# Fitting a minibinder to phosphoribosyl-AMP cyclohydrolase

The binder covers a patch of phosphoribosyl-AMP cyclohydrolase from Actinomycetota where a helix, strands and loops present a mixture of aromatic, aliphatic and charged side chains.

The target sequence is: MVYNADGLVPAIAQCVDTGDILMMAWMNAESLRMTFAEGRMVYYSRSRSELWRKGDTSGDRQFVREAYYDCDGDTLLFKVDQEGRGACHTGERSCFYRAFGEDE

The starting design is a helical minibinder of 68 residues: SRREKAIKLGKRIIARAEKIPNEKRRLRYLAEGYAILWKVYGNESEEFKMFKKVQQQYLSVSYKAMQQ

A model of the two together, with the target as the first chain:
Amino acid sequence: MVYNADGLVPAIAQCVDTGDILMMAWMNAESLRMTFAEGRMVYYSRSRSELWRKGDTSGDRQFVREAYYDCDGDTLLFKVDQEGRGACHTGERSCFYRAFGEDE
Amino acid sequence: SRREKAIKLGKRIIARAEKIPNEKRRLRYLAEGYAILWKVYGNESEEFKMFKKVQQQYLSVSYKAMQQ
């Protein structure tokens, strides 16, 4: 794995059943290890400088089905079973719900 | 019904997967079958417990291979 200068790698979560891109967040080596050990997504929160066990409070856990890294080894893709209402803290299924050029 | 079709599919996948000789492939498809049943029976089901067990084994094998 190719980590950036801060020891982080970007990770994309994709819904395994629909193919929807749910979110992108950062992982470090420890969060990656924990994700594989526990079978659910553990990210690294840059703003809190800590591990982020996705869904521990909200119940929107992401159970890992498949894991990939890209051709340069600097980006990860996890196909997940998304628990709960969705991946986004705003309540949306996906964090990618605002399109360029649309009225608000 | 969609429920009955999902149960049949999940059970068929598990039955076929159990015959796969390669451990990593077998675990992958066992997890797929149990995930289908998990979504029918819910988080308190034995099928979800089996999904977590099998998926943990699959991820352990996958992680170990990645480190080599």

Every structure and every shift in binding described here comes from computation, not experiment. Each mutant is made from the baseline, meaning the best design so far, and is compared with it. All mutations are in the binder.

## Mutant 1

F51 on binder helix 3 grazes the target's F63, R65 and D81, while Y58 on the same helix just reaches target R65. How does F51->L with Y58->V look for binding?

Poor; predicted binding deteriorates. The mutant has no reliable placement on the target. The two rings may support the interface or the binder's fold more than their light contacts suggest, but their effects cannot be separated.

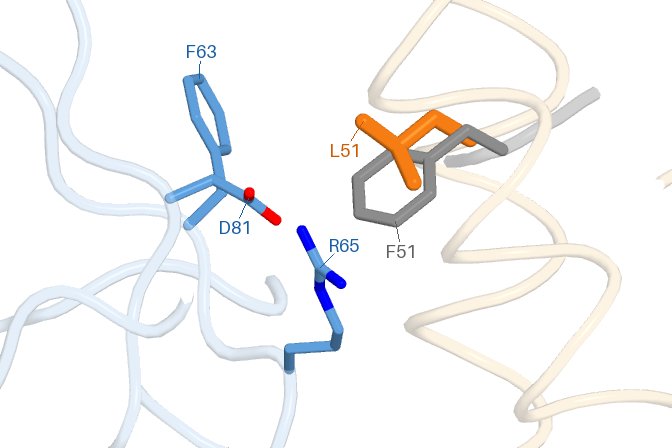
F51->L is shown with the old side chain in gray, the new one in orange, and target F63, R65 and D81 in blue. Here and below, any dashes link polar atoms that lie close in one sampled model; a bond that most other predictions lack is treated as absent in the text.

## Mutant 2

On binder helix 2, R28 lightly touches target E66, and E32 lightly touches target R65. Is the mutant with R28->I and E32->Q better, worse or the same as the baseline?

Worse, by prediction, and its bound position is uncertain. Each mutation removes a charge near an opposite charge on the target, so lost attraction is a plausible cause.

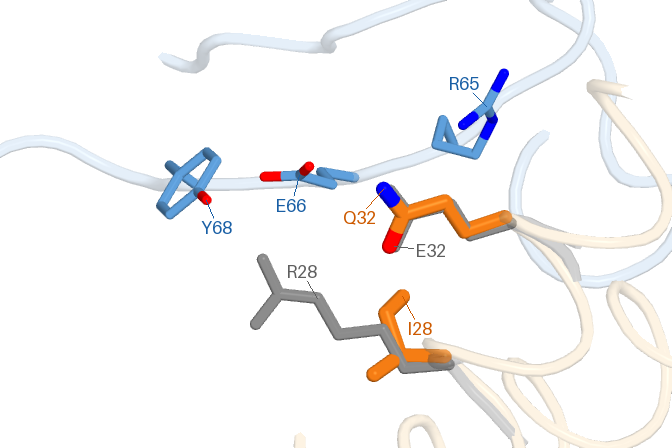
R28->I and E32->Q are laid onto the earlier design's pose beside target R65, E66 and Y68.

## Mutant 3

On binder helix 3, F48 rests against target F63, and Y63 lies against target R33 and F36. Up, down or flat: binding after F48->L and Y63->V?

Down, in the prediction, with no dependable picture of the complex. Both mutations trade a ring for a smaller aliphatic group and probably give up aromatic packing, though this pair alone cannot show which matters.

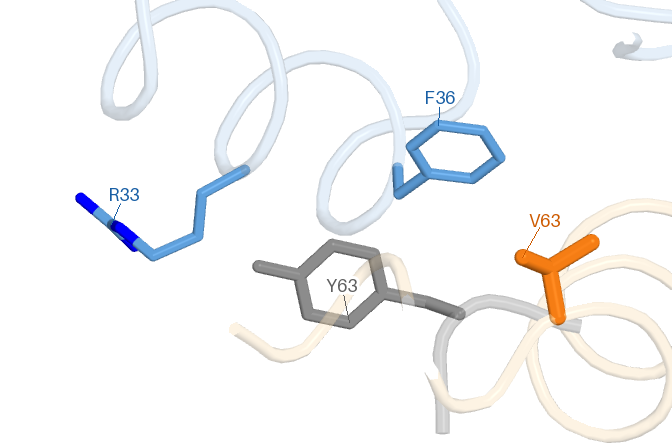
Y63->V is shown beside target R33 and F36.

## Mutant 4

Here Y63->V comes alone, replacing the ring that meets R33 and F36 on the target's helix. How does it look for binding?

Poor again; computed binding weakens. No convincing bound arrangement emerges, even with binder F48 intact. Valine probably cannot match the broad face that tyrosine offers to an arginine and a phenylalanine.

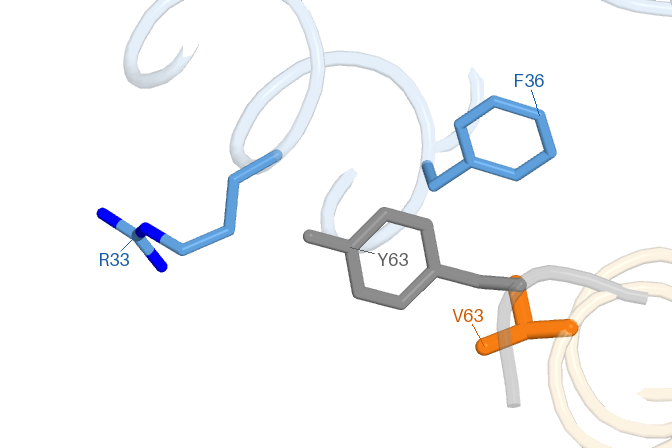
Y63->V appears with target R33 and F36.

## Mutant 5

L59 on binder helix 3 nestles among target F36, G39 and V64, while binder R28 skims target E66. Does R28->M with L59->Y make binding better, worse or the same?

Worse, as modelled. The mutant cannot be placed with confidence. Tyrosine may be too bulky or polar for the leucine's site, although losing the arginine's charge could also contribute.

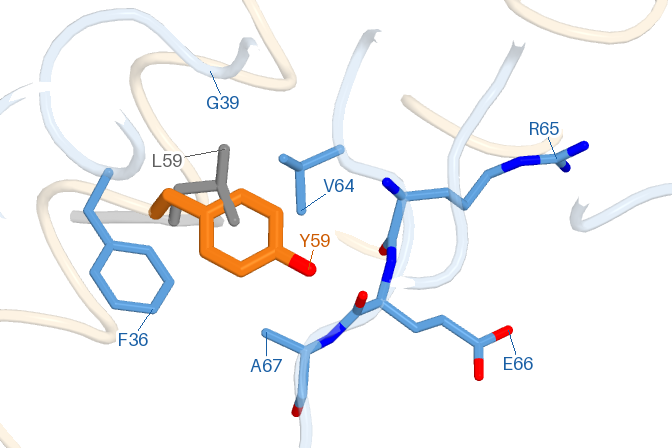
L59->Y is shown among target residues including F36, G39 and V64.

## Mutant 6

Q56 on binder helix 3 forms a hydrogen bond to the backbone of target A37. Is binding up, down or flat after Q56->M?

Roughly flat, by prediction, so the baseline stays. Methionine lies along target A37, E38 and G39. Elsewhere, binder W38 and F48 lose their packing against target F63, and binder N43 loses its hydrogen bond to target E83. These losses may cancel any local gain.

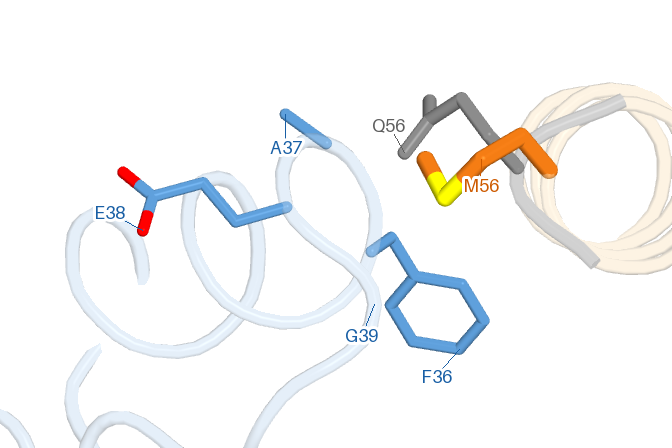
Q56->M is shown with target F36, A37, E38 and G39.

## Mutant 7

Q56->L replaces the same glutamine, bonded to target A37, with a branched nonpolar side chain. How does this look for binding?

Promising: predicted binding improves, and this mutant becomes the baseline. Leucine sits against target E38. Binder K39 loses its salt bridge to target D17, but also its closeness to the like charge of target R65. Leucine's strong helical preference may help, as may avoiding the cost of stripping water from a polar amide.

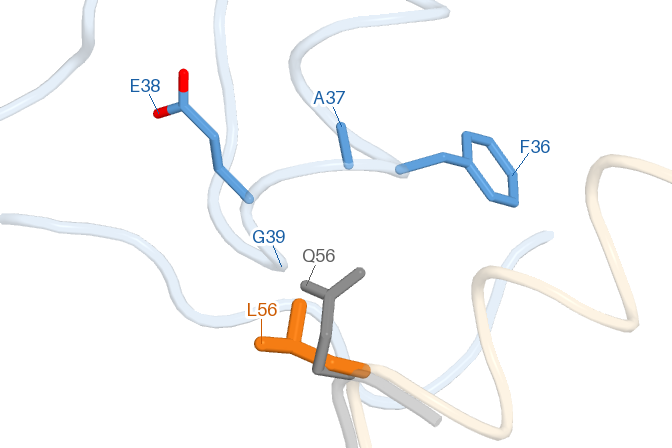
Q56->L is shown with target F36, A37, E38 and G39.

## Mutant 8

E32 on binder helix 2 brushes target R65, and S62 on helix 3 brushes target F36. Is the mutant with E32->M and S62->L better, worse or the same?

Better, in the prediction, and both mutations join Q56->L in the baseline. The methionine has no lasting target contact and the leucine still only grazes target F36, so contacts do not explain the gain. More stable helices are one possibility, but neither mutation can be credited alone.

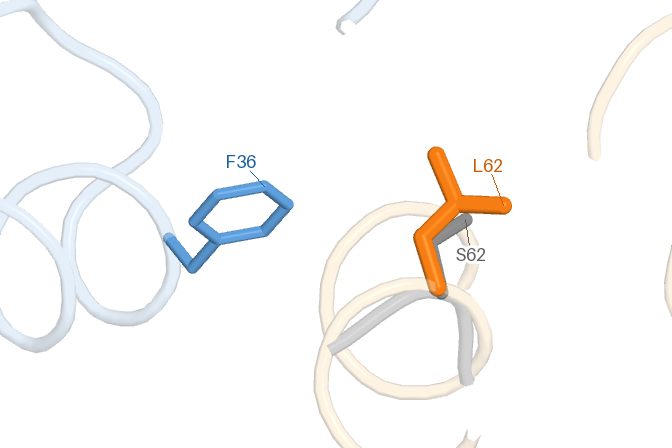
S62->L is shown beside target F36.

## Mutant 9

L59->W puts the largest side chain where the binder's leucine meets target F36, G39 and V64. Does binding go up, down or stay flat?

Sharply down, as computed, leaving no trustworthy bound structure. Together with the earlier tyrosine mutant, this suggests that the space between the target's helix and strand has little room for a ring.

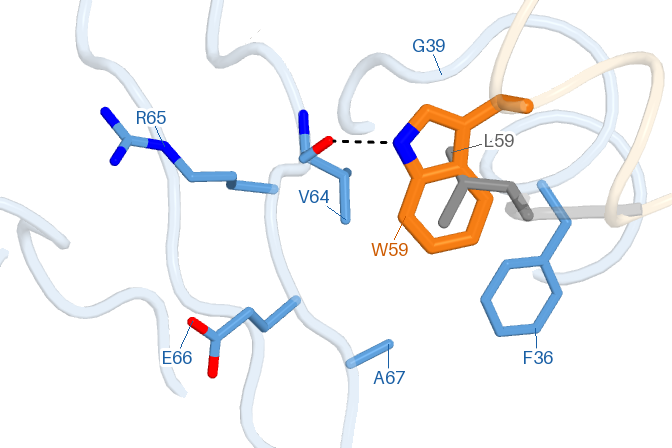
L59->W is shown among target residues including F36, G39 and V64.

## Mutant 10

L59->V instead shortens the side chain facing target F36, G39 and V64. How does that look for binding?

Poor; modelled binding declines. Valine touches the same residues, but binder Q55 loses its hydrogen bond to the backbone of target R65, and binder Y63 leaves target R33. Binder F51 shifts from target R65 to F63, while binder K39 and N43 gain contacts with target D81 and E83. Leucine's reach seems to seat the helix better, and it is also the better helix former.

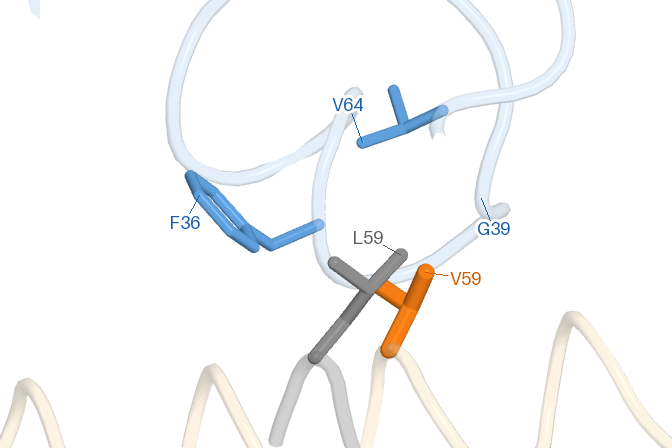
L59->V is shown with target F36, G39 and V64.

## Mutant 11

L56->G removes the binder side chain that leans on target E38. Is this mutant better, worse or the same as the baseline?

About the same, by prediction, and leucine stays. Glycine makes no persistent target contact, while binder N43 gains a hydrogen bond to target E83. Leucine's earlier advantage may therefore owe more to removing glutamine than to its own packing or helical preference.

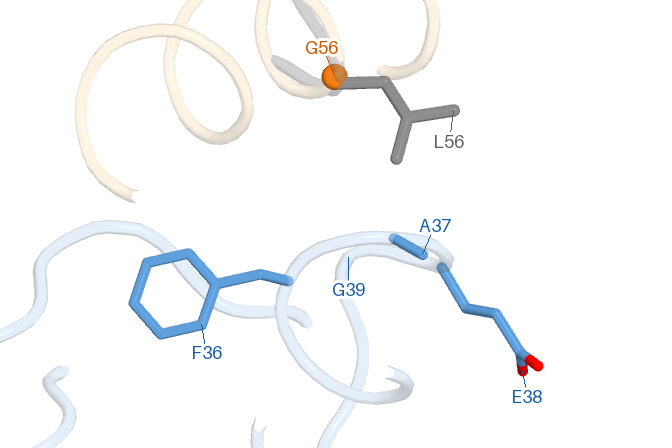
L56->G is shown with target F36, A37, E38 and G39.

## Mutant 12

In the current baseline, R28 and K39 on helix 2 form salt bridges with target E66 and D81, respectively. Up, down or flat: binding after R28->A and K39->M?

Far down, in the prediction, and the binder's placement becomes unclear. Neither replacement can pair with an acidic group, which suggests that matching charges matters here. The share due to each bridge is unknown.

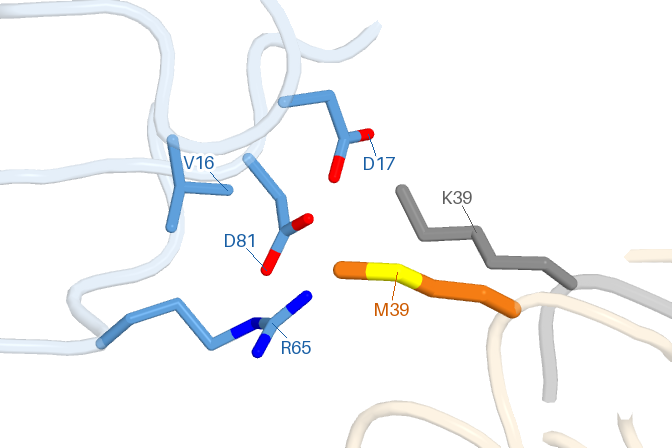
K39->M is laid onto the earlier design's pose beside target V16, D17, R65 and D81.

## Mutant 13

L56->V trims the binder side chain resting on target E38 but keeps it nonpolar. How does it look for binding?

Unremarkable, with predicted binding about unchanged and the baseline retained. Valine still meets target E38, though binder R28 loses its salt bridge to target E66. Position 56 appears tolerant, and that bridge may not be essential by itself.

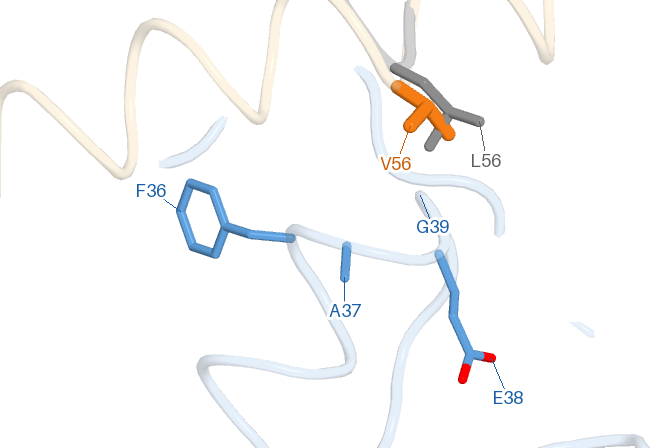
L56->V is shown with target F36, A37, E38 and G39.

## Mutant 14

L56->S puts a small polar group where the binder's leucine contacts target E38. Is binding better, worse or the same?

Much the same, as modelled, so leucine remains. Serine just reaches target A37, binder N43 gains a hydrogen bond to target E83, and binder Q55 settles against target R65. A nonpolar side chain seems unnecessary here. Glutamine and methionine, the less favored options, are both longer and more flexible, which may be their drawback.

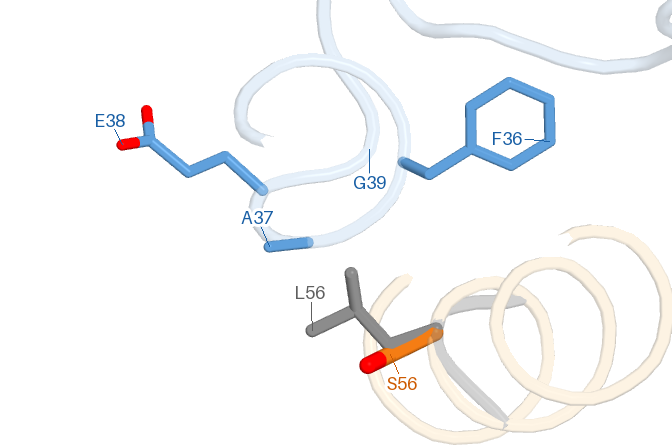
L56->S is shown with target F36, A37, E38 and G39.

## Mutant 15

Y63->I swaps the binder ring covering target R33 and F36 for a side chain a little larger than valine. Is binding up, down or flat?

Steeply down, by prediction, with no well-defined bound position. Since valine also does poorly, nonpolar character alone seems insufficient. Both residues lack a flat ring, and both branch next to the backbone, which can be awkward in a helix.

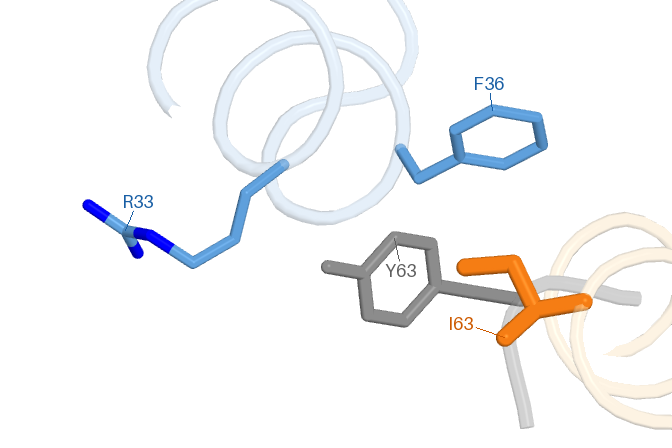
Y63->I is shown beside target R33 and F36.

## Mutant 16

W38 on binder helix 2 presses against target F63 and D81, and binder L56 against target E38. How does W38->R with L56->Q look for binding?

Very poor; computed binding deteriorates greatly. Yet arginine forms salt bridges with target D81 and E83, and glutamine restores the bond to the backbone of target A37. Binder A35, K39 and N43 also gain contacts with target R65, D81 and E83, respectively. Polar contacts must compete with water and probably cannot repay the loss of tryptophan on target F63. Returning to glutamine likely costs something too, so the drop cannot be assigned to W38->R alone.

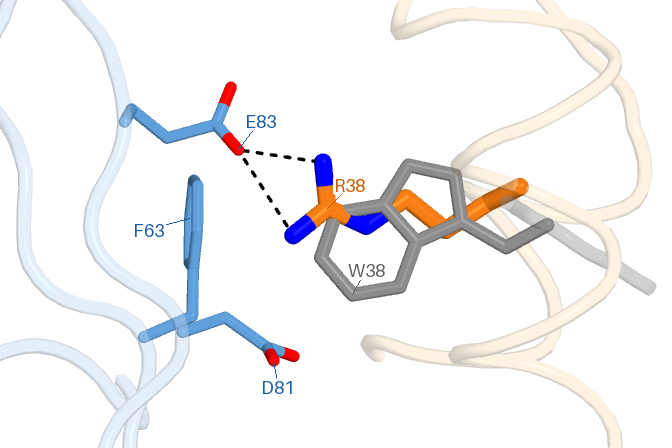
W38->R is shown with target F63, D81 and E83.

## Mutant 17

K52 on binder helix 3 has no consistent contact with the target, and K52->R preserves its positive charge. Is this mutant better, worse or the same as the baseline?

Far better, in the prediction, and it becomes the baseline. Arginine donates a hydrogen bond to the backbone of target E38 and lies against target F63. Its long reach and flat guanidinium group probably let it do both where lysine cannot. Binder F51 moves from target R65 to F63, and binder K39 and N43 gain contacts with target D81 and E83, while binder Q55 loses its bond to the backbone of target R65.

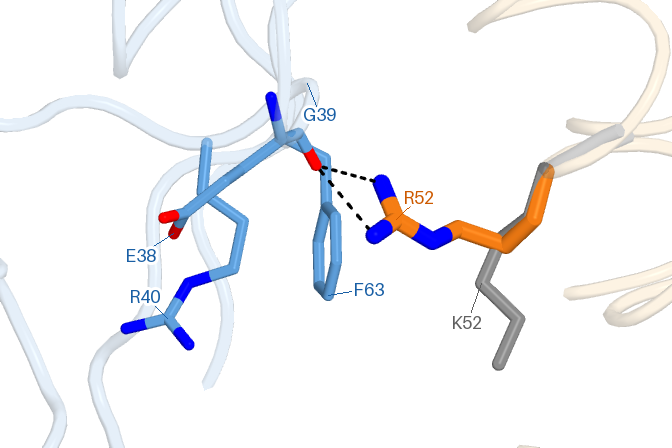
K52->R is shown with target E38, G39, R40 and F63.

## What this target wants from a binder

The best design is mutant 17, which carries E32->M, K52->R, Q56->L and S62->L and is predicted to bind far better than the start, with a confidently modelled interface.

Its sequence is: SRREKAIKLGKRIIARAEKIPNEKRRLRYLAMGYAILWKVYGNESEEFKMFRKVQLQYLSVLYKAMQQ

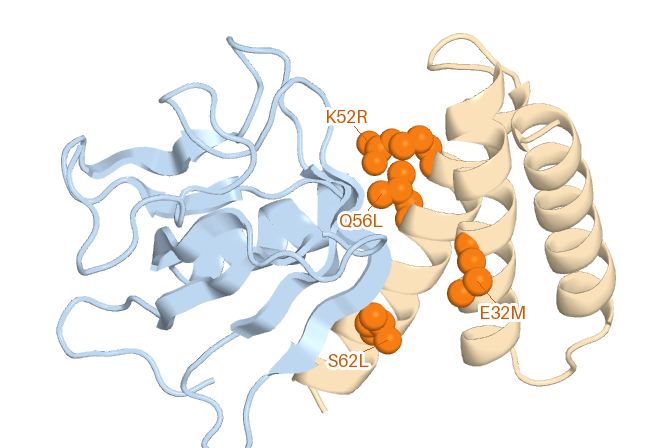
The final complex is shown with the target in pale blue, the binder in pale orange, and side chains that differ from the start as orange spheres.

The predictions favor surrounding target F63 with flat side chains: the binder's aromatic W38, F48 and F51, together with R52, which also bonds to the target's backbone. The arginine's benefit is shown by a single mutation, whereas the evidence for those rings comes from paired mutations. Around target F36, the predictions favor leucine at binder position 59 and tyrosine at 63. Binder M66 extends this patch to target L32, though it is not varied.

The favored designs also keep binder R28 and K39 positive, facing target E66 and the D17 and D81 pair. Binder N43 and Q55, neither tested directly, supply hydrogen bonds to target E83 and to the backbone of target G39 and V64. Binder position 56 accepts leucine, valine, serine or glycine about equally, and M32 and L62 are favored as a pair despite little target contact.

The predictions argue against a bulky ring or a shorter valine at binder position 59, valine or isoleucine at 63, and glutamine or methionine at 56. They also disfavor removing both positive charges at 28 and 39, and suggest caution about trading aromatic packing for extra salt bridges.